A nanobody against a Saccharomonospora acyl carrier protein

The nanobody covers a patch of helices and loops on its target, an acyl carrier protein from Saccharomonospora, where acidic side chains lie among exposed leucines. No binder here has been made or tested; all structures and binding effects are computed.

Target: MTTFGLEDLKRLLTSDSNTGDGSEITESSLTDEFTELGYDSLALLELVSKVEREFGIKLPDDALENMLTPKSTVDYISARIAEKEENRT

Starting nanobody: QVQLVESGGGSVQPGESLRLSCQASGRIPSLAGRAWYRQAPGKQRELVARISKDGSIRYGDSAWGRFTISRDNTRNTVYLQMTSLNVEDTAVYYCNGVFLDRGNPPSLERYWGRGTQVTVSS

Predicted complex (target, then binder):
């Protein structure tokens, strides 16, 4: 089953190229902005690259507009993965 | 560049209401989010309310239940309806917008308005 959830987000944000450790991303902080949680635009761009590689999808150039918070990011990426699954054959 | 202009501030008595407006103008790319912050004398700036591009809303602790954020995308305007005001709500209220800068690399950039004073006193 190819899905994207909070645990995938936390895992990908805790790689060597990110400064956060992911512990700030909890059910209570899902609507906080990433900058309040210690992540900048570079960290988000690296996240996009990792998602594209791991889940085999292409995110548009303006993806960051939809990735202001952990919640919007999970929702956005999940929808993109669902679109790819739906478009097979 | 984007310019953010607040209006609707003023002096009111406790228990009264005010509606703040913030219009975005200039070169207006797609907005990732719009928000209201406030800063009282001697305090740090705090979130009052945020509305994200997808319509998701987050209220700050001091605003919950009394303030409502809304937007009119056709006018590039965001509103803050404040009710049941008390003296602790006295502050400068700042409009905020987060935009995608399409540079290389792309980045989310934050813009601030100049602020509008809200004073609650008897």
């Amino acid at each position: 089953m190819t899905t994207f959830g909070l645990e995938d987000l936390k895992r990908l944000l805790t790689s060597d190229s990110n400064t956060g450790d992911g512990s700030e991303i909890t059910e209570s902080s899902l609507t906080d902005e990433f900058t309040e949680l210690g992540y900048d635009s570079l960290a988000l761009l690296e996240l996009v690259s990792k998602v594209e590689r791991e889940f085999g999808i292409k995110l548009p150039d303006d993806a960051l507009e939809n990735m202001l918070t952990p919640k919007s990011t999970v929702d956005y990426i999940s929808a993109r993965i669902a679109e790819k699954e739906e478009n097979r054959t | 560049q984007v310019q953010l202009v607040e209006s609707g501030g003023g002096s009111v008595q406790p228990g009264e209401s005010l509606r703040l407006s913030c219009q975005a103008s200039g070169r207006i790319p797609s907005l990732a989010g719009r928000a209201w912050y406030r800063q009282a004398p001697g305090k740090q700036r705090e979130l009052v309310a945020r509305i994200s591009k997808d319509g998701s809303i987050r209220y700050g602790d001091s605003a919950w239940g009394r303030f409502t954020i809304s937007r009119d995308n056709t006018r590039n305007t965001v509103y803050l309806q404040m009710t049941s005001l008390n003296v602790e709500d006295t502050a400068v209220y700042y409009c905020n917008g987060v935009f995608l800068d399409r540079g290389n690399p792309p980045s989310l950039e934050r813009y601030w308005g100049r602020g509008t004073q809200v004073t609650v006193s008897s």

Numbering is sequential along each chain. The binder's CDR1 meets target E65, CDR2 reaches the target's T31, D32 and E33 loop, and CDR3 lies across target L45, L64 and L68. Each variant is built on the best design so far, the parent, and compared with it.

In the P105->I variant, predicted binding is about as strong as in the parent. Proline and isoleucine both only graze target L45, so this CDR3 position seems peripheral. The swap is not kept.

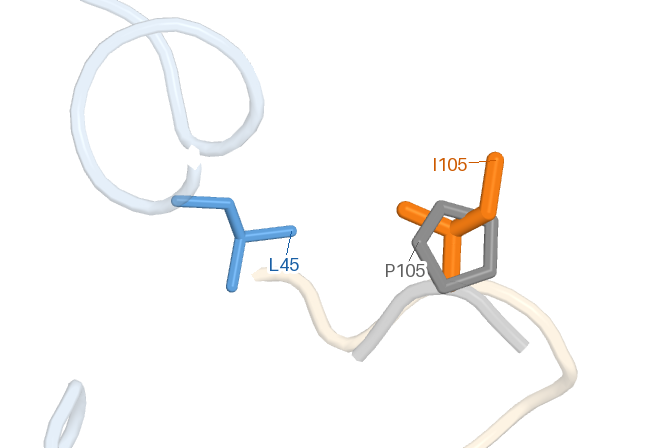
P105->I beside target L45, with the old side chain gray, the new one orange and the target blue. The close-ups each come from a single predicted structure, whose polar contacts are dashed; the text goes by what most predictions agree on, which may be fewer bonds.

As a result of R50->I and S107->A, predicted affinity decreases. The parent's R50, in CDR2, forms salt bridges with target E33 and E36 and a hydrogen bond to the T31 backbone, while S107 in CDR3 just brushes target S41. The variant cannot be placed reliably and is dropped. Losing the charge is a plausible cause, though the swaps are not separated.

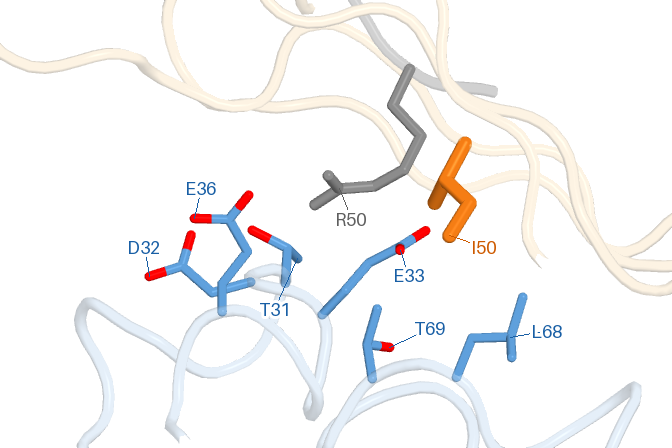
R50->I near target T31, D32, E33 and E36.

In silico, the affinity of the variant with R50->Y and S107->R declines relative to the parent. Again the binding geometry is uncertain. Tyrosine can donate a hydrogen bond but cannot form salt bridges, and arginine at 107 may bring problems of its own. Neither swap stays.

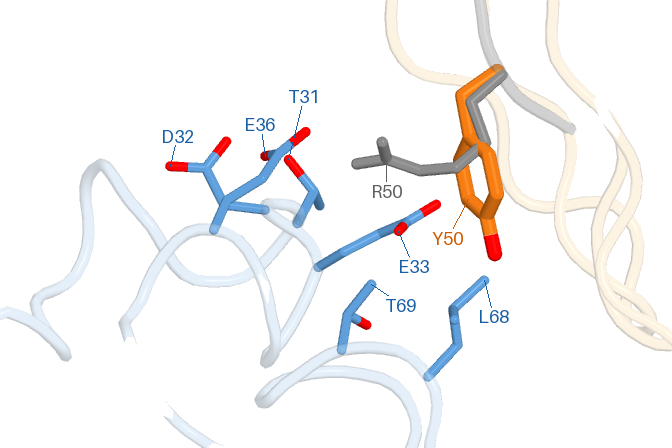
R50->Y, overlaid on the parent's pose, near target T31, D32, E33 and E36.

With S30->H and R34->M, both in CDR1, modelled binding is stronger than in the parent. Histidine keeps serine's hydrogen bond to target E65 and adds packing against it, although binder R102 loses its salt bridge to E65. Position 34 has no lasting target contact before or after. Either swap could be responsible, and both go into the new parent.

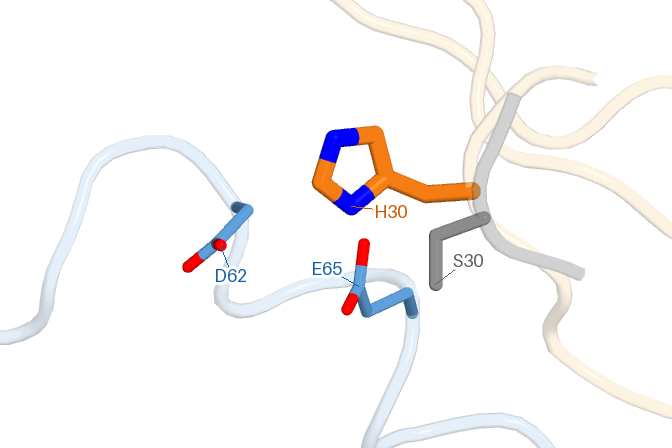
S30->H beside target D62 and E65.

As a result of H30->V and R58->F, predicted affinity decreases sharply. Valine cannot supply histidine's hydrogen bond to target E65, and phenylalanine cannot replace the salt bridge from R58, in CDR2, to target D32. No dependable pose emerges, and the two effects cannot be told apart. The parent stands.

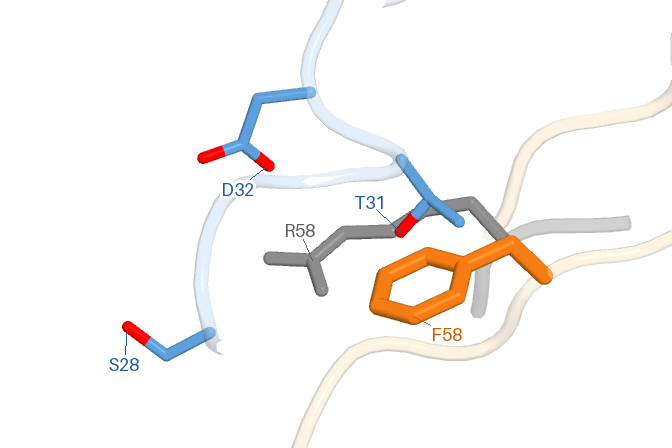
R58->F near target S28, T31 and D32.

In silico, the L108->I variant's affinity falls far below the parent's. This CDR3 leucine rests against target L64 while its backbone hydrogen-bonds to target S41. Isoleucine branches closer to the backbone and may disturb both contacts, though the variant's placement is too uncertain to show this. Leucine stays.

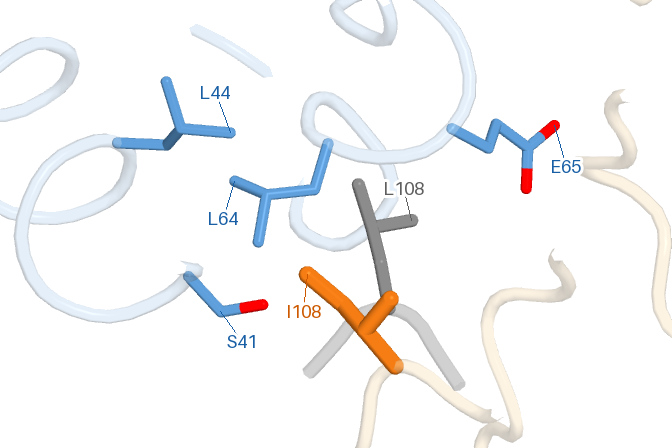
L108->I, overlaid on the parent's pose, near target S41, L44, L64 and E65.

In the S52->Y variant, predicted binding is much weaker than in the parent. The small CDR2 serine sits at the edge of contact with target L68 and T69. Tyrosine leaves the complex unresolved, perhaps because its ring is too large for the gap, and is discarded.

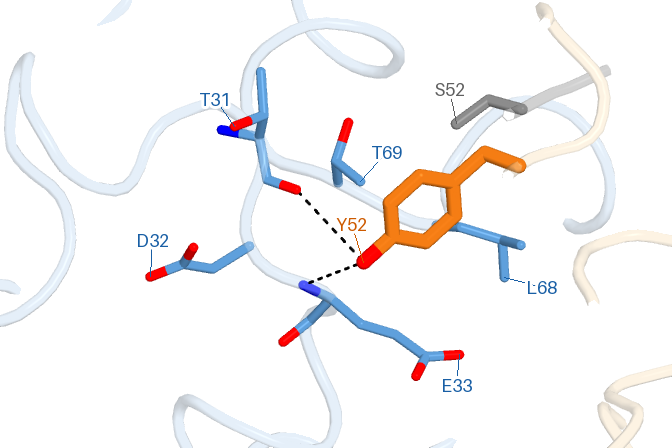
S52->Y near target E33, L68 and T69.

As a result of G33->Y, computed affinity drops steeply. The CDR1 glycine lightly touches target L68, whereas the variant finds no clear seat on the target. The site may lack room for a ring, or the loop may need glycine's backbone freedom. Glycine remains.

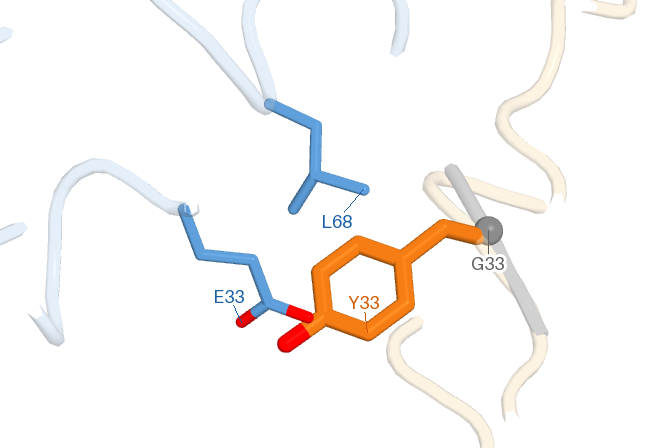
G33->Y, overlaid on the parent's pose, near target E33 and L68.

In silico, the L100->Q variant's affinity is roughly on par with the parent's. The pose changes, however: the CDR3 leucine lies against target D62, L64 and E65, while glutamine meets target L45. The tie therefore does not show that glutamine suits leucine's site. The parent is unchanged.

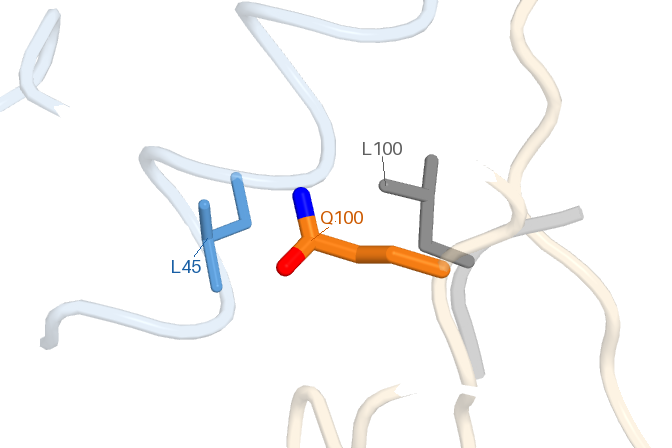
L100->Q near target L45, with the old binder overlaid on the new pose.

In the A32->W variant, modelled binding is far weaker than in the parent. The CDR1 alanine fits against target E65, and with tryptophan the pose becomes doubtful. A large ring probably crowds this close approach. The swap is set aside.

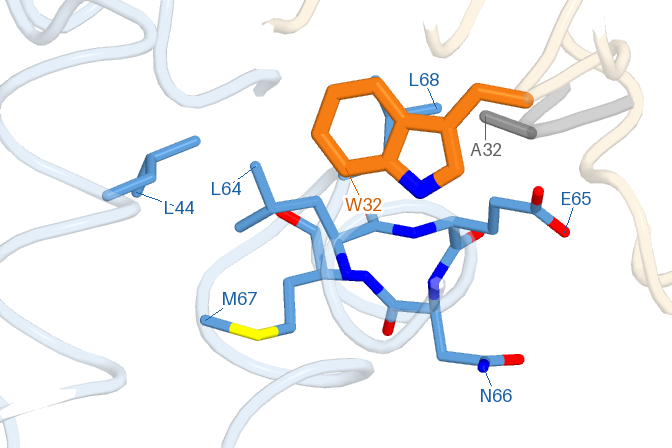
A32->W near target L64, E65 and L68.

As a result of R110->F, predicted affinity decreases greatly. In the parent, this CDR3 arginine makes a salt bridge with target E33 and a hydrogen bond to target T35. Phenylalanine's side chain can make neither, which likely explains why the variant has no settled position. Arginine is retained.

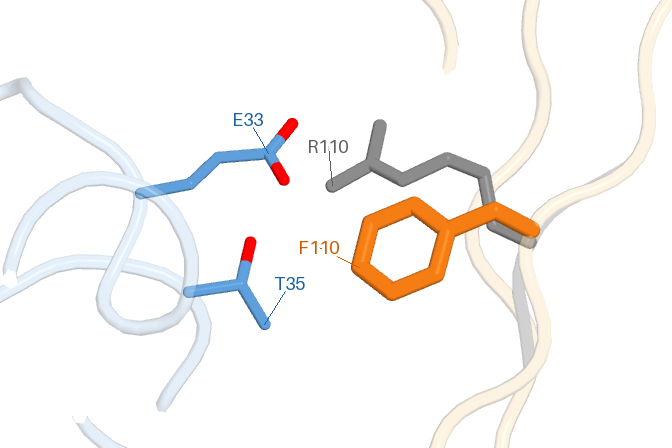
R110->F, overlaid on the parent's pose, beside target E33 and T35.

In silico, affinity with S107->L and R110->N declines far below the parent's. The complex is again poorly defined. Asparagine is polar but lacks arginine's reach and charge toward target E33; leucine, replacing a serine that skims target S41, may also contribute. Both are dropped.

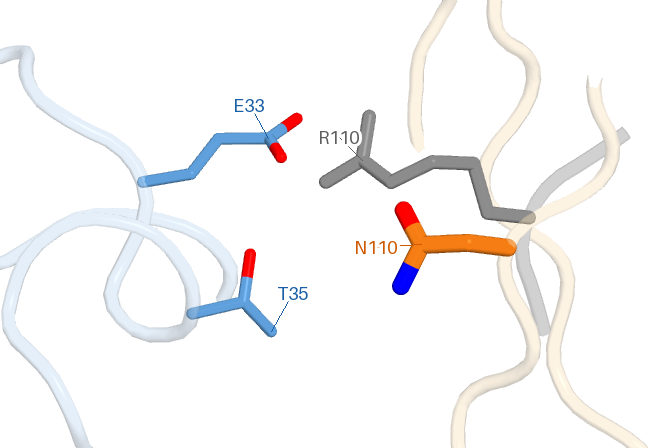
R110->N beside target E33 and T35.

In the A32->P variant, predicted binding is much weaker than in the parent. Alanine's contact with target E65 gives way to an uncertain arrangement. Proline is compact, but it restricts the backbone and removes an amide hydrogen, so it may distort CDR1. Alanine stays.

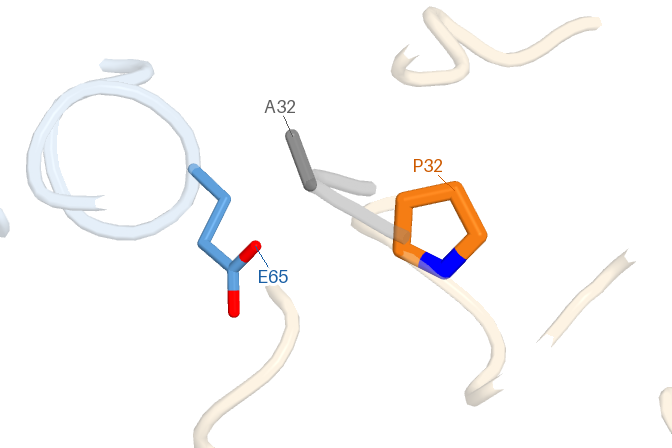
A32->P, overlaid on the parent's pose, beside target E65.

As a result of P29->A, predicted affinity increases greatly. Neither residue holds a steady contact with the target, so contacts do not explain the gain. Removing proline may let CDR1 adopt a better-fitting shape. This variant becomes the parent.

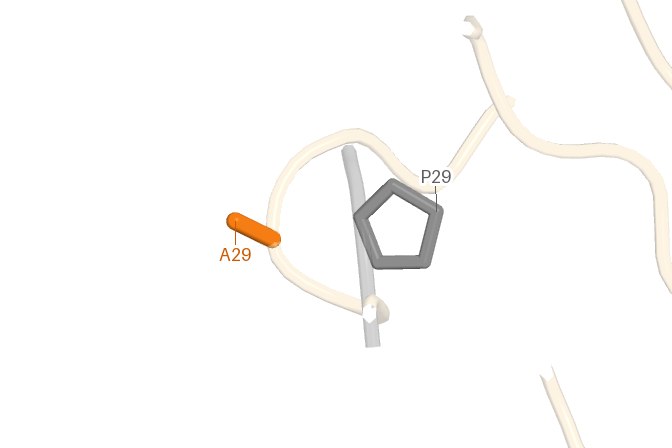
P29->A, with no target residue close enough to draw.

In silico, the S52->L variant's affinity improves over the parent's. Where serine hardly reached target L68, leucine settles against it, and binder R58 gains a hydrogen bond to the target's T31 backbone. Leucine seems to fill a hydrophobic gap that could not take tyrosine. The swap is carried forward.

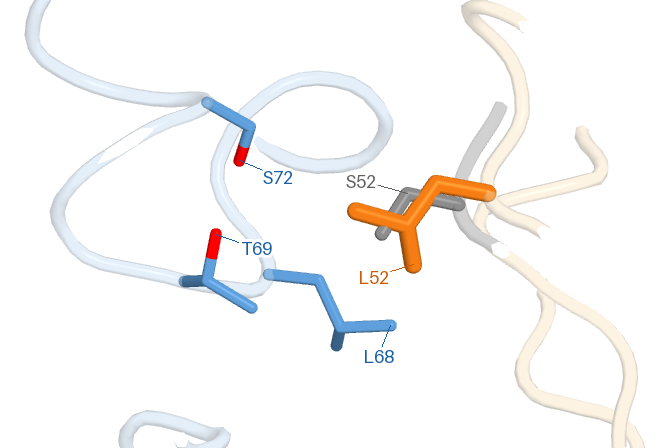
S52->L beside target L68, T69 and S72.

With L52->F and L108->I, modelled binding is far weaker than in the parent. Both swaps replace leucines that meet target leucines, L68 and L64 respectively, and no trustworthy pose results. L108->I alone was already very costly, so phenylalanine at 52 cannot be judged here. Neither is kept.

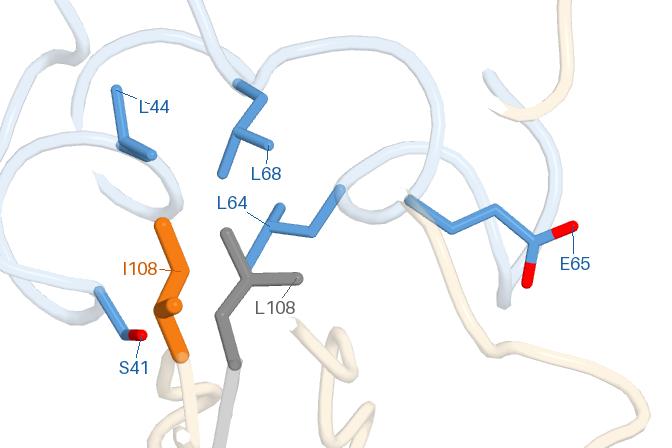
L108->I, overlaid on the parent's pose, near target S41, L64 and L68.

As a result of L31->A, predicted affinity increases. Both side chains only skirt target E65, but the neighbouring binder A32 now reaches target L68. Meanwhile H30 loses its hydrogen bond and packing with E65, and R58 its packing on target T31. The smaller residue may let CDR1 shift, and the H30 contacts appear dispensable in this setting. The swap is kept.

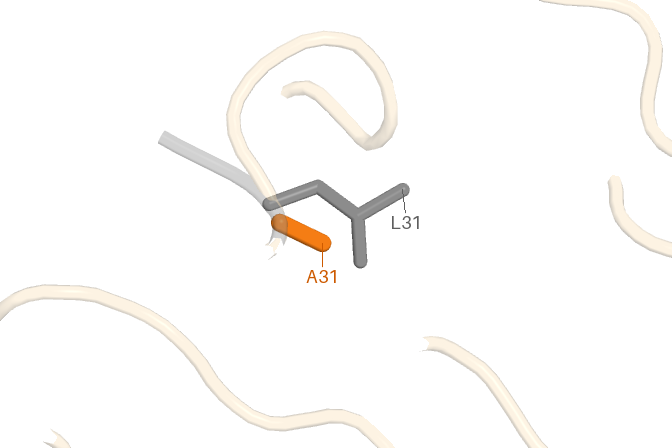
L31->A, with no target residue close enough to draw.

This variant is the best overall, carrying P29->A, S30->H, L31->A, R34->M and S52->L. It is predicted to bind far better than the starting nanobody, with a confidently modelled interface.

Final nanobody: QVQLVESGGGSVQPGESLRLSCQASGRIAHAAGMAWYRQAPGKQRELVARILKDGSIRYGDSAWGRFTISRDNTRNTVYLQMTSLNVEDTAVYYCNGVFLDRGNPPSLERYWGRGTQVTVSS

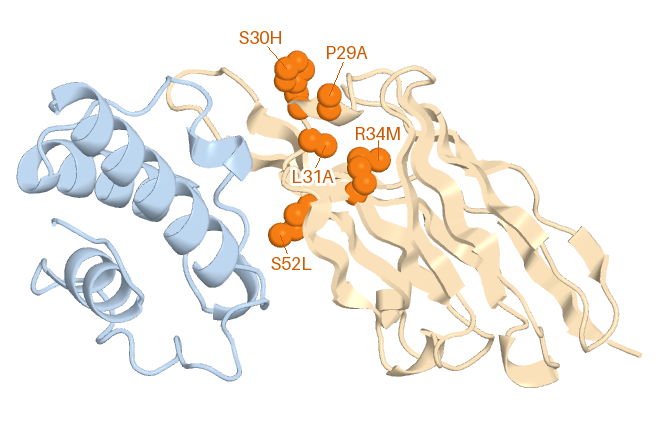
The final complex, with the target pale blue, the binder pale orange and the changed side chains as orange spheres.

The predictions favor positive charge against this target's acids and closely fitted aliphatic side chains against its leucines. Binder R50 and R110 pair with target E33, R58 with D32, and K53 with E65, while R50 and R58 also hydrogen-bond to T31. Binder A32, L52 and V98 gather around target L68, L100 and L108 cover L64, and P106 meets L45. Binder D54 remains near target D75, a like-charge pairing that no variant tests.

The predictions also favor alanine at 29, 31 and 32, glycine at 33, and leucine at 52 and 108. They argue against tryptophan or proline at 32, tyrosine at 33 or 52, isoleucine at 108, and removing the charge at 110. Keeping the arginines at 50 and 58 also looks preferable, though that evidence comes only from paired swaps.